# A nanobody against a Big-1 domain-containing protein

The target was a Big-1 domain-containing protein from Caldilineaceae.

Target sequence: MVTIEVVGRDGRGITGADVQISWSNWTHSTGRTDRNGRVSWNVSGGAGTVYVEGSKVYDGSIWDTVRVHAG

Starting nanobody (numbered sequentially along the chain): EVQLVESGGGLVQPGGSLRLSCAASGRIDSFLEIGWYRQAPGKGRELVAGIKVAGGDTGYADSVKGRFTISRDNAKNTLYLQMNSLRPEDTAVYYCAFIPIFTGGDRDDDYTYWGQGTLVTVSS

Folding the sequences together gives this model.
Amino acid sequence: MVTIEVVGRDGRGITGADVQISWSNWTHSTGRTDRNGRVSWNVSGGAGTVYVEGSKVYDGSIWDTVRVHAG
Amino acid sequence: EVQLVESGGGLVQPGGSLRLSCAASGRIDSFLEIGWYRQAPGKGRELVAGIKVAGGDTGYADSVKGRFTISRDNAKNTLYLQMNSLRPEDTAVYYCAFIPIFTGGDRDDDYTYWGQGTLVTVSS
């Protein structure tokens, strides 16, 4: 299971943010963060690129939980 | 909403070539990923080739690697698939697919845009 946590500059989770992961194996994960700023998928993880609200925020290994800053 | 129209399919002999086109009604450089899928009778849809738009990286199914080339023309809003050394097992309906970037939208499911498909038949 992979979780993305989206936080703002104050370190608090951002609710309702659109998150997309473009995986290196050409699959995709798409979702919106919950009230804690988290969204999860039942996937194995691996190399990928994370987008929040259409902006690239992370590129690399994605396992378990990855925290990213919005913006 | 973007509309996608595939063309270029047809009947071709083994070893032959075809070039598929996917004309988009909007800009193709604003998508997350764009690509070609195919579906043979009685089988599921499978990825053939894709472009990760931001980085420009291309990828191919193992079964077509070295024979097919994906390319795009952003000025014409068109995605291409050059298919060389065609084999009978390449026979399928070929679809272009565009995965949008989501910003502030409220959608639950798969937002992939699909074309209507173009039939490629490889037979003697």
């Amino acid at each position: 299971m992979v979780t993305i946590e989206v936080v703002g500059r104050d370190g608090r989770g951002i609710t309702g943010a659109d998150v997309q992961i473009s995986w290196s194996n050409w699959t995709h994960s798409t979702g919106r963060t919950d009230r804690n700023g988290r969204v999860s998928w039942n996937v194995s993880g691996g190399a990928g690129t994370v987008y929040v609200e259409g902006s690239k925020v992370y590129d690399g290994s994605i396992w378990d939980t990855v925290r990213v800053h919005a913006g | 909403e973007v509309q996608l129209v595939e063309s270029g399919g047809g009947l071709v002999q083994p070893g032959g070539s075809l070039r598929l086109s996917c004309a988009a009604s909007g800009r193709i450089d604003s998508f997350l990923e764009i690509g070609w899928y195919r579906q043979a009778p009685g089988k599921g849809r499978e990825l053939v080739a894709g472009i990760k738009v931001a980085g420009g990286d291309t990828g191919y199914a193992d079964s077509v690697k070295g024979r097919f080339t994906i390319s795009r023309d952003n000025a014409k809003n068109t995605l291409y698939l050059q298919m060389n050394s065609l084999r009978p097992e390449d026979t399928a309906v070929y679809y272009c697919a565009f995965i949008p970037i989501f910003t502030g939208g409220d959608r639950d499911d798969d937002y992939t845009y699909w074309g209507q498909g173009t039939l490629v038949t490889v037979s003697s």

All structures and outcomes here were computed rather than measured, with each change judged from a predicted interface.

## The CDR loops and the target's strands

Step 1 made the binder changes G59→F + D106→Y. G59 in CDR2 had grazed target W26, and D106 in CDR3 had formed a salt bridge with target R32. Predicted affinity was lower, and the model could not place the binder reliably. Losing the charge pair or crowding W26 with a ring could each have been responsible.

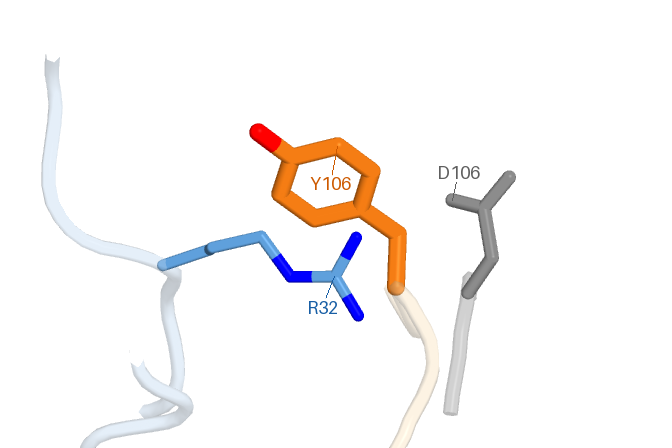
D106→Y beside target R32, with the old side chain gray, the new one orange and the target's residues blue. These views use one predicted model apiece and draw its polar contacts as dashes; the text follows the consensus of the predictions, so the two can differ.

Step 2 combined K52→T + G104→S in the starting design. K52 in CDR2 had lain against target W26 and hydrogen-bonded to target S22 and the W23 backbone. The backbone of G104 in CDR3 had bonded to target D18 and E53. The variant ranked far worse, and its pose was uncertain. Threonine was probably too short to replace lysine, though the serine may also have disturbed CDR3.

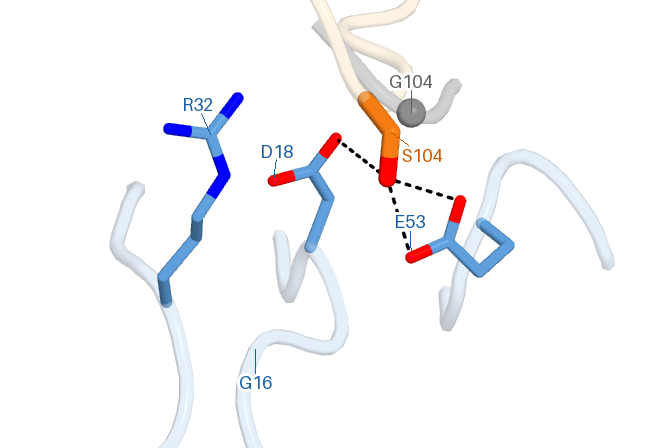
G104→S with target G16, D18, R32 and E53.

In step 3, the changes were D57→G + F102→D. D57 in CDR2 had only brushed target W26, whereas F102 in CDR3 had rested on target Q20 and T30, its backbone bonded to Q20. The result was expected to be a weaker binder. No dependable pose emerged, but replacing a nonpolar ring with a carboxylate near the target's acidic D18 was a plausible cost.

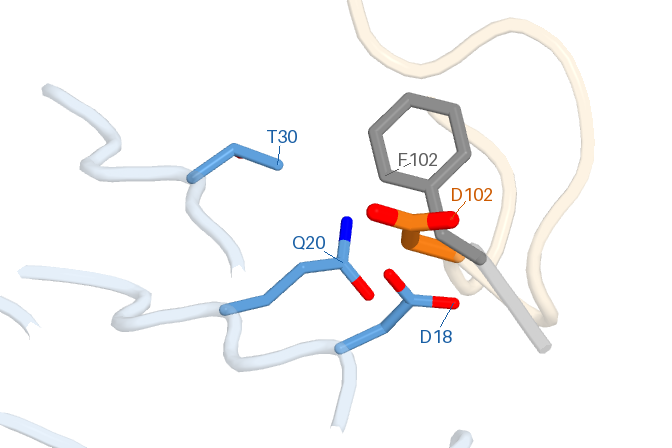
F102→D with target D18, Q20 and T30.

Step 4 paired E33→S + G105→R. E33 in CDR1 had hydrogen-bonded to target S22 and H28 and lain against W26 and H28, while the backbone of G105 in CDR3 had bonded to target R32. Predicted affinity fell sharply, leaving the binding geometry unresolved. Serine may have lacked glutamate's reach, and the new arginine may have been repelled by R32.

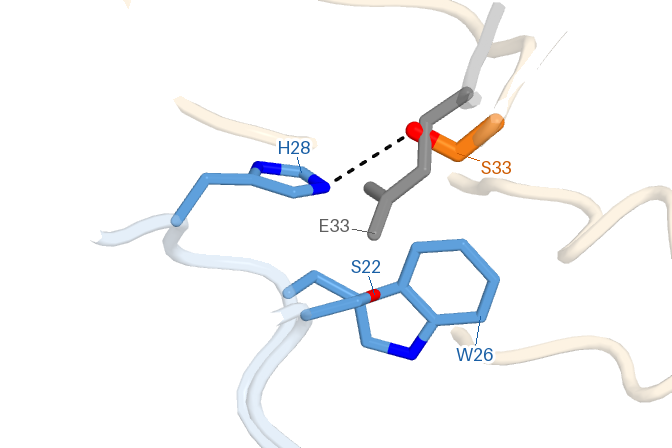
E33→S with target S22, W26 and H28.

Step 5 introduced F102→L + Y111→F, both in CDR3. F102 had covered target Q20 and T30, and Y111 had made no lasting target contact. The design ranked about the same and was not adopted. L102 kept the backbone bond to Q20, lay against target D18 and Q20, and gained a backbone-to-backbone bond with target G54. F111 made no lasting contact either. An aromatic ring at 102 therefore seemed dispensable.

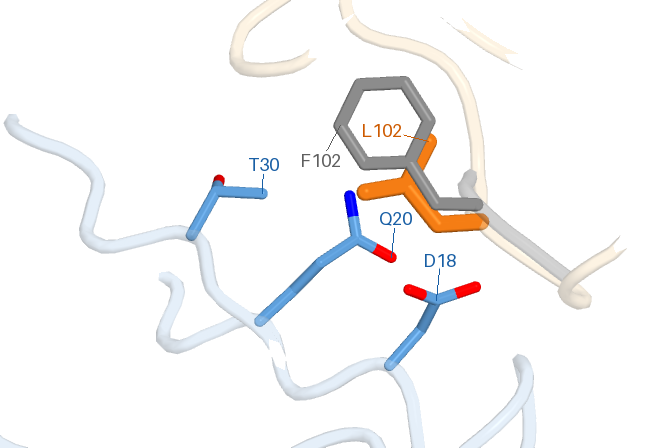
F102→L with target D18, Q20 and T30.

Step 6 altered CDR2 with G50→R + T58→V, at positions that had both skimmed target W26. This variant was expected to be a much weaker binder, and the model found no convincing placement for it. A long, charged side chain may not have fitted where glycine had been, although the loss of threonine's hydroxyl could also have mattered.

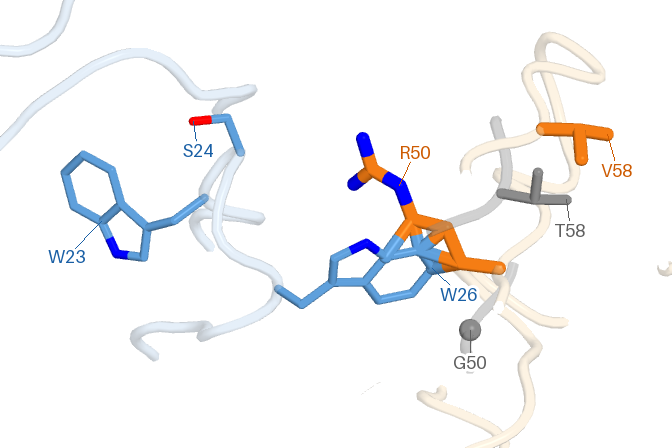
G50→R + T58→V with target W23, S24 and W26.

## CDR3 beside target Q20 and Y51

Step 7 made I101→L + F102→L in CDR3. I101 had touched target G54, and F102 had rested on target Q20 and T30. Predicted affinity was much higher, and this became the working design. L101 reached target Y51 as well as G54, while L102 repeated its step 5 contacts, including the backbone bond with G54.

Leucine branches farther from the backbone than isoleucine, which may have let it fit against the tyrosine ring. The contrast with step 5 pointed toward L101 or the leucine pair, but Y111→F could have masked a gain there.

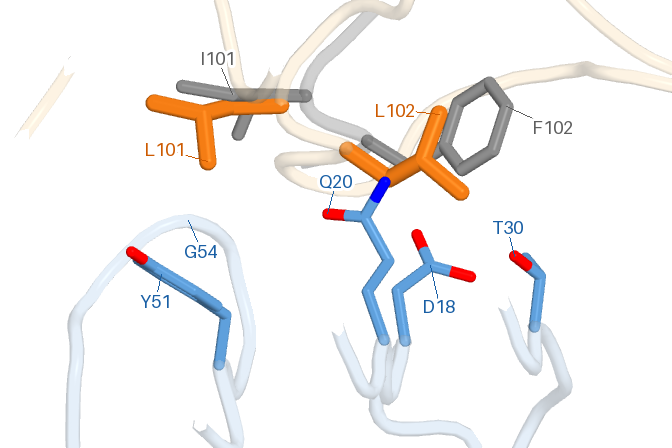
I101→L + F102→L with target D18, Q20, T30, Y51 and G54.

## CDR2 between target W26 and K56

Step 8 applied K52→R + G104→S to the new working design. K52 had engaged target S22, W23 and W26, and the G104 backbone had bonded to target D18 and E53. The variant ranked worse. R52 kept W23 and W26 but lost S22, while S104 added a side-chain bond to E53 but lost D18. Binder L32 also left target Q20. Both larger side chains may have nudged a close-fitting interface out of register.

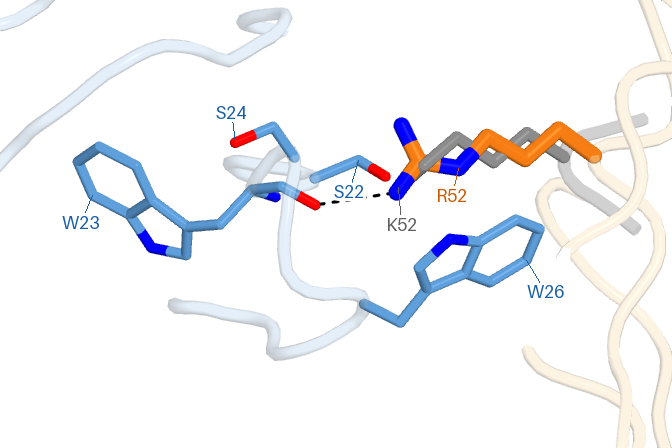
K52→R with target S22, W23, S24 and W26.

Step 9 brought together K52→E + A54→V in CDR2. K52 had bonded to target S22 and the W23 backbone, and A54 had grazed target Y51. Predicted affinity was far lower. E52 retained S22 and contact with target W26 but lost W23, and V54 still only grazed Y51. The bonds from binder E33 to target S22 and binder G105 to target R32 also disappeared. Glutamate cannot donate a hydrogen bond to a backbone carbonyl, and it may have repelled the binder's own E33.

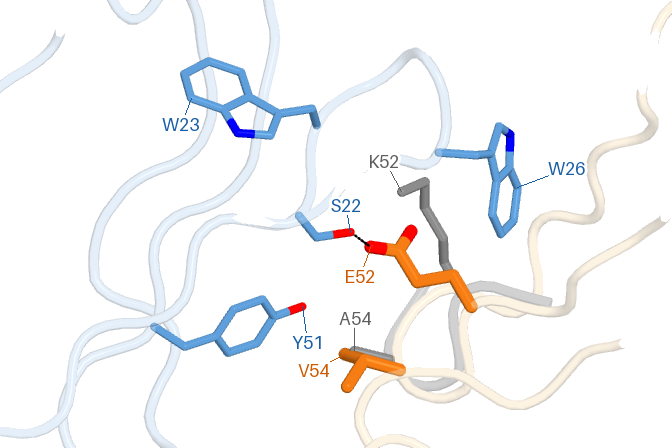
K52→E + A54→V with target S22, W23, W26 and Y51.

Step 10 tried A54→E + G55→S in CDR2. A54 had scarcely reached target Y51, and G55 had no persistent target contact. The result was expected to be a stronger binder and became the working design. E54 formed a salt bridge with target K56, while S55 remained uninvolved. The charge pair was the likelier source of the gain, although serine could have influenced the loop's shape.

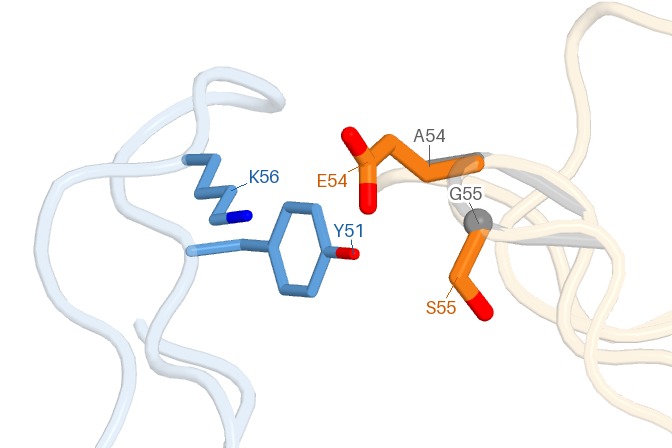
A54→E + G55→S with target Y51 and K56.

## The site around target S22 and W23

Step 11 revisited K52→R + G104→S in this background, where K52 still met target S22, W23 and W26, and G104 met target D18 and E53. Predicted affinity was lower. Those contacts survived, with added bonds from R52 to the target S24 backbone and from the S104 side chain to E53. However, R107 in CDR3 lost a salt bridge it made with D18 in the working design, and moved away from the like-charged target R32. Local gains may have come at the expense of CDR3's overall fit.

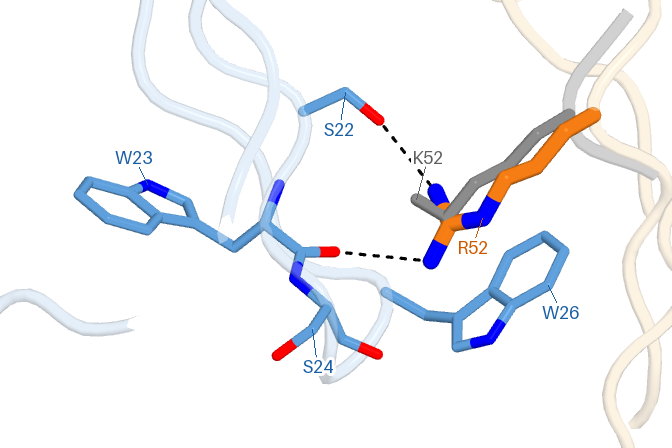
K52→R with target S22, W23, S24 and W26.

Step 12 joined K52→R + P100→R. K52 had the same target partners, and the backbone of P100 in CDR3 had bonded to target Q20. The design ranked worse. R100 preserved that bond and R52 again added target S24, but binder E54, G104 and G105 lost their links to target K56, D18 and R32, respectively. Removing proline's rigidity or adding bulk at 52 may have shifted the loops.

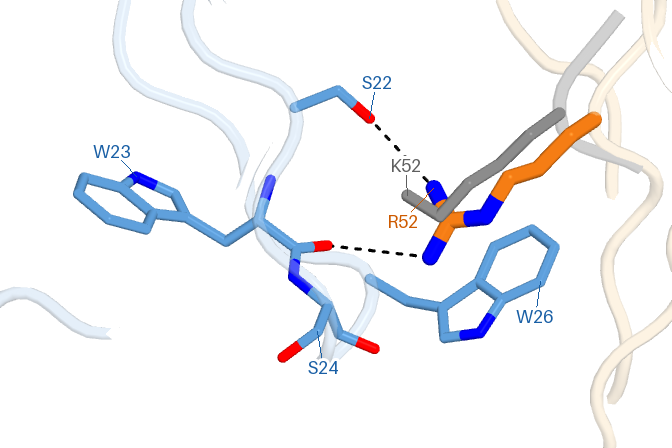
K52→R with target S22, W23, S24 and W26.

Step 13 tested K52→R + Y111→F. K52 had lain across target W26, and Y111 by now touched target T30. The variant was expected to be a weaker binder. R52 reproduced lysine's contacts and binder E54 gained a bond to target Y51, but F111 lost T30 and binder G104 lost target D18. The tyrosine hydroxyl may have helped seat CDR3 in this background, though the arginine could equally have been the cause.

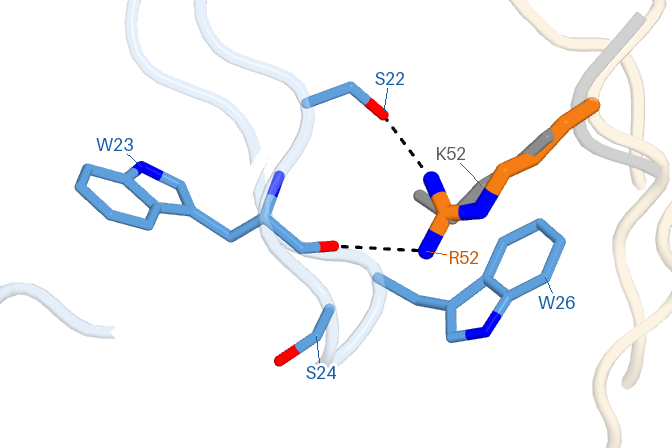
K52→R with target S22, W23, S24 and W26.

## CDR3 beside target D18 and R32

Step 14 made G104→F + R107→K. The G104 backbone had bonded to target D18 and E53, and R107 had paired with D18 while sitting near target R32. Predicted affinity dropped. F104 kept only E53, K107 made no lasting contact, and binder G105 lost R32. This turn may have needed glycine's flexibility, and lysine may have lacked the reach and shape of arginine's guanidinium group.

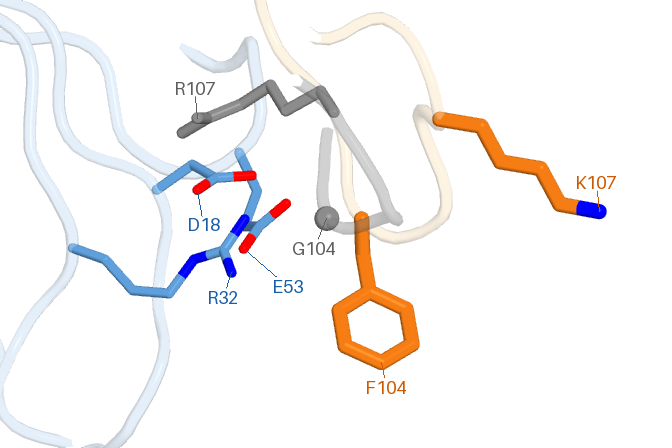
G104→F + R107→K with target D18, R32 and E53.

Step 15 combined G59→P + G104→S, replacing glycines that had brushed target W26 and bonded to target D18 and E53, respectively. It ranked far worse. P59 pressed against W26, and S104 kept the backbone bonds. Binder E54 gained a bond to target Y51 and binder R107 settled against target R32, but binder G105 lost its bond to R32. These shifts hardly explained so large a decline, though proline may have strained the backbone at 59.

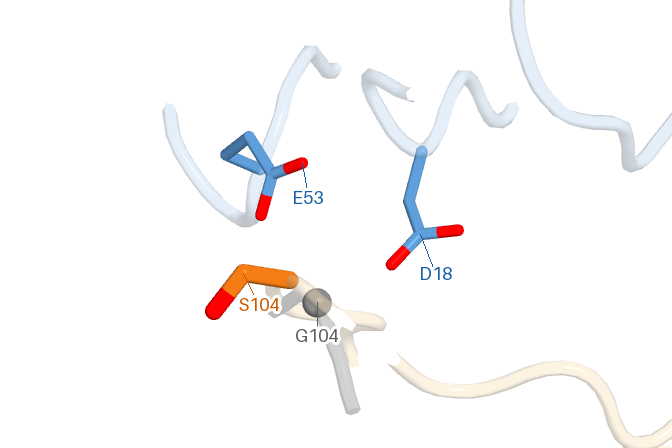
G104→S with target D18 and E53.

## The surfaces around target W26 and Q20

In step 16, the changes were G59→A + L102→V. G59 had skimmed target W26, while L102 had lain against target D18 and Q20, with backbone bonds to target Q20 and G54. Predicted affinity was much lower. V102 kept all of leucine's partners and A59 touched W26 more fully, so the contacts did not explain the result. Even a methyl group at 59 may have been too much, or valine may have filled its site less well.

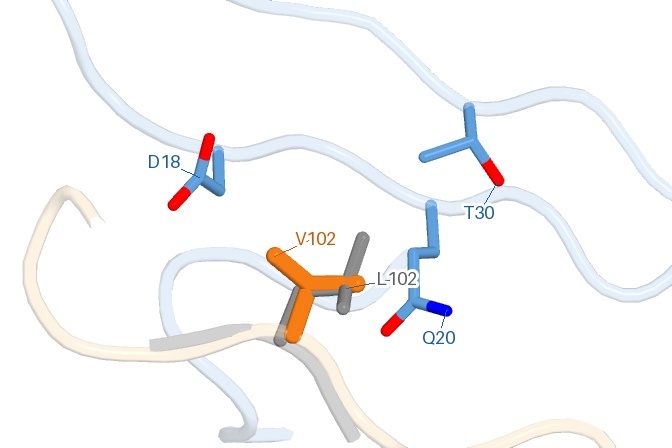
L102→V with target D18, Q20 and T30.

Step 17 paired L32→F + K52→T. L32 in CDR1 had nestled against target Q20 and Y51, and K52 had engaged target S22, W23 and W26. The variant was expected to be a far weaker binder, and its pose could not be settled. As in step 2, threonine probably fell short of lysine's partners, while phenylalanine may have crowded its site.

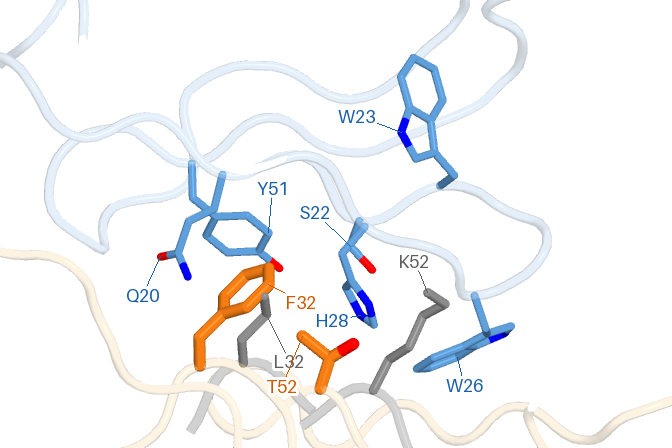
L32→F + K52→T with target Q20, S22, W23, W26, H28 and Y51.

Step 18 introduced E33→T + K52→R. E33 had bonded to target H28 and lain against target W26, which K52 also touched. The design ranked worse. T33 kept both partners and leaned on H28, while R52 kept lysine's contacts and added the target S24 backbone. No lost contact accounted for the decline, although removing a negative charge near binder position 52 might have contributed.

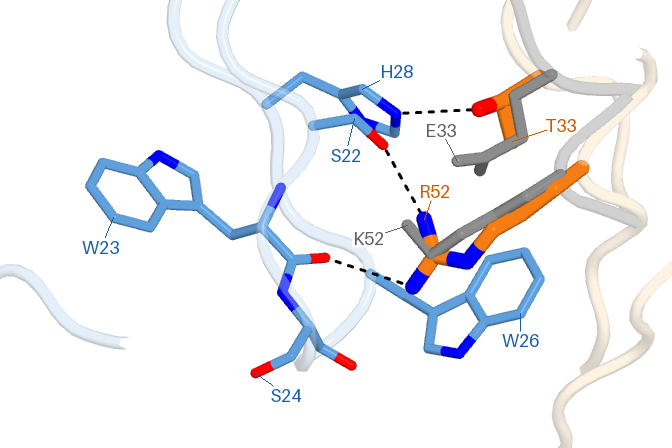
E33→T + K52→R with target S22, W23, S24, W26 and H28.

## What the target favors

The best design came from step 10 and carried A54→E + G55→S + I101→L + F102→L. Its predicted affinity was far higher than that of the start, and its modelled interface was moderately confident.

Final sequence: EVQLVESGGGLVQPGGSLRLSCAASGRIDSFLEIGWYRQAPGKGRELVAGIKVESGDTGYADSVKGRFTISRDNAKNTLYLQMNSLRPEDTAVYYCAFIPLLTGGDRDDDYTYWGQGTLVTVSS

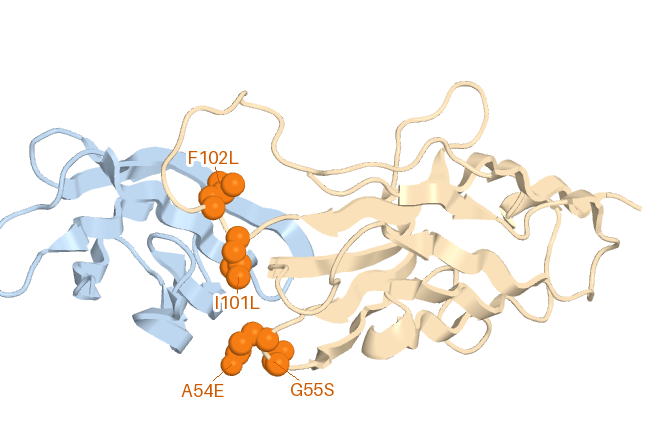
The whole final complex, with the target pale blue, the binder pale orange and the side chains that differ from the start as orange spheres.

The predictions favored medium-sized aliphatic side chains around target Q20 and Y51, supplied by binder L32, L101 and L102. They also favored a CDR3 backbone free to form hydrogen bonds: P100 and L102 with target Q20, L102 with target G54, G104 with target D18 and E53, and G105 with target R32.

Around target W26 and H28, the preferred arrangement had binder L47 and I99 providing nonpolar contact, E33 bonding to H28, and a long, slender K52 reaching target S22 and the W23 backbone. Elsewhere, binder E54 and R107 offered complementary charges to target K56 and D18, and binder Y111 rested on target T30.

The predictions argued against replacing binder K52, even with arginine, against filling in the glycines at 50, 59, 104 and 105, and against aspartate or valine at 102. Because every step changed two residues, these preferences were inferences, best supported where they recurred, at 52, 59 and 104. Additional contacts often accompanied lower predicted affinity, so each new one needed weighing against the fit of the whole interface.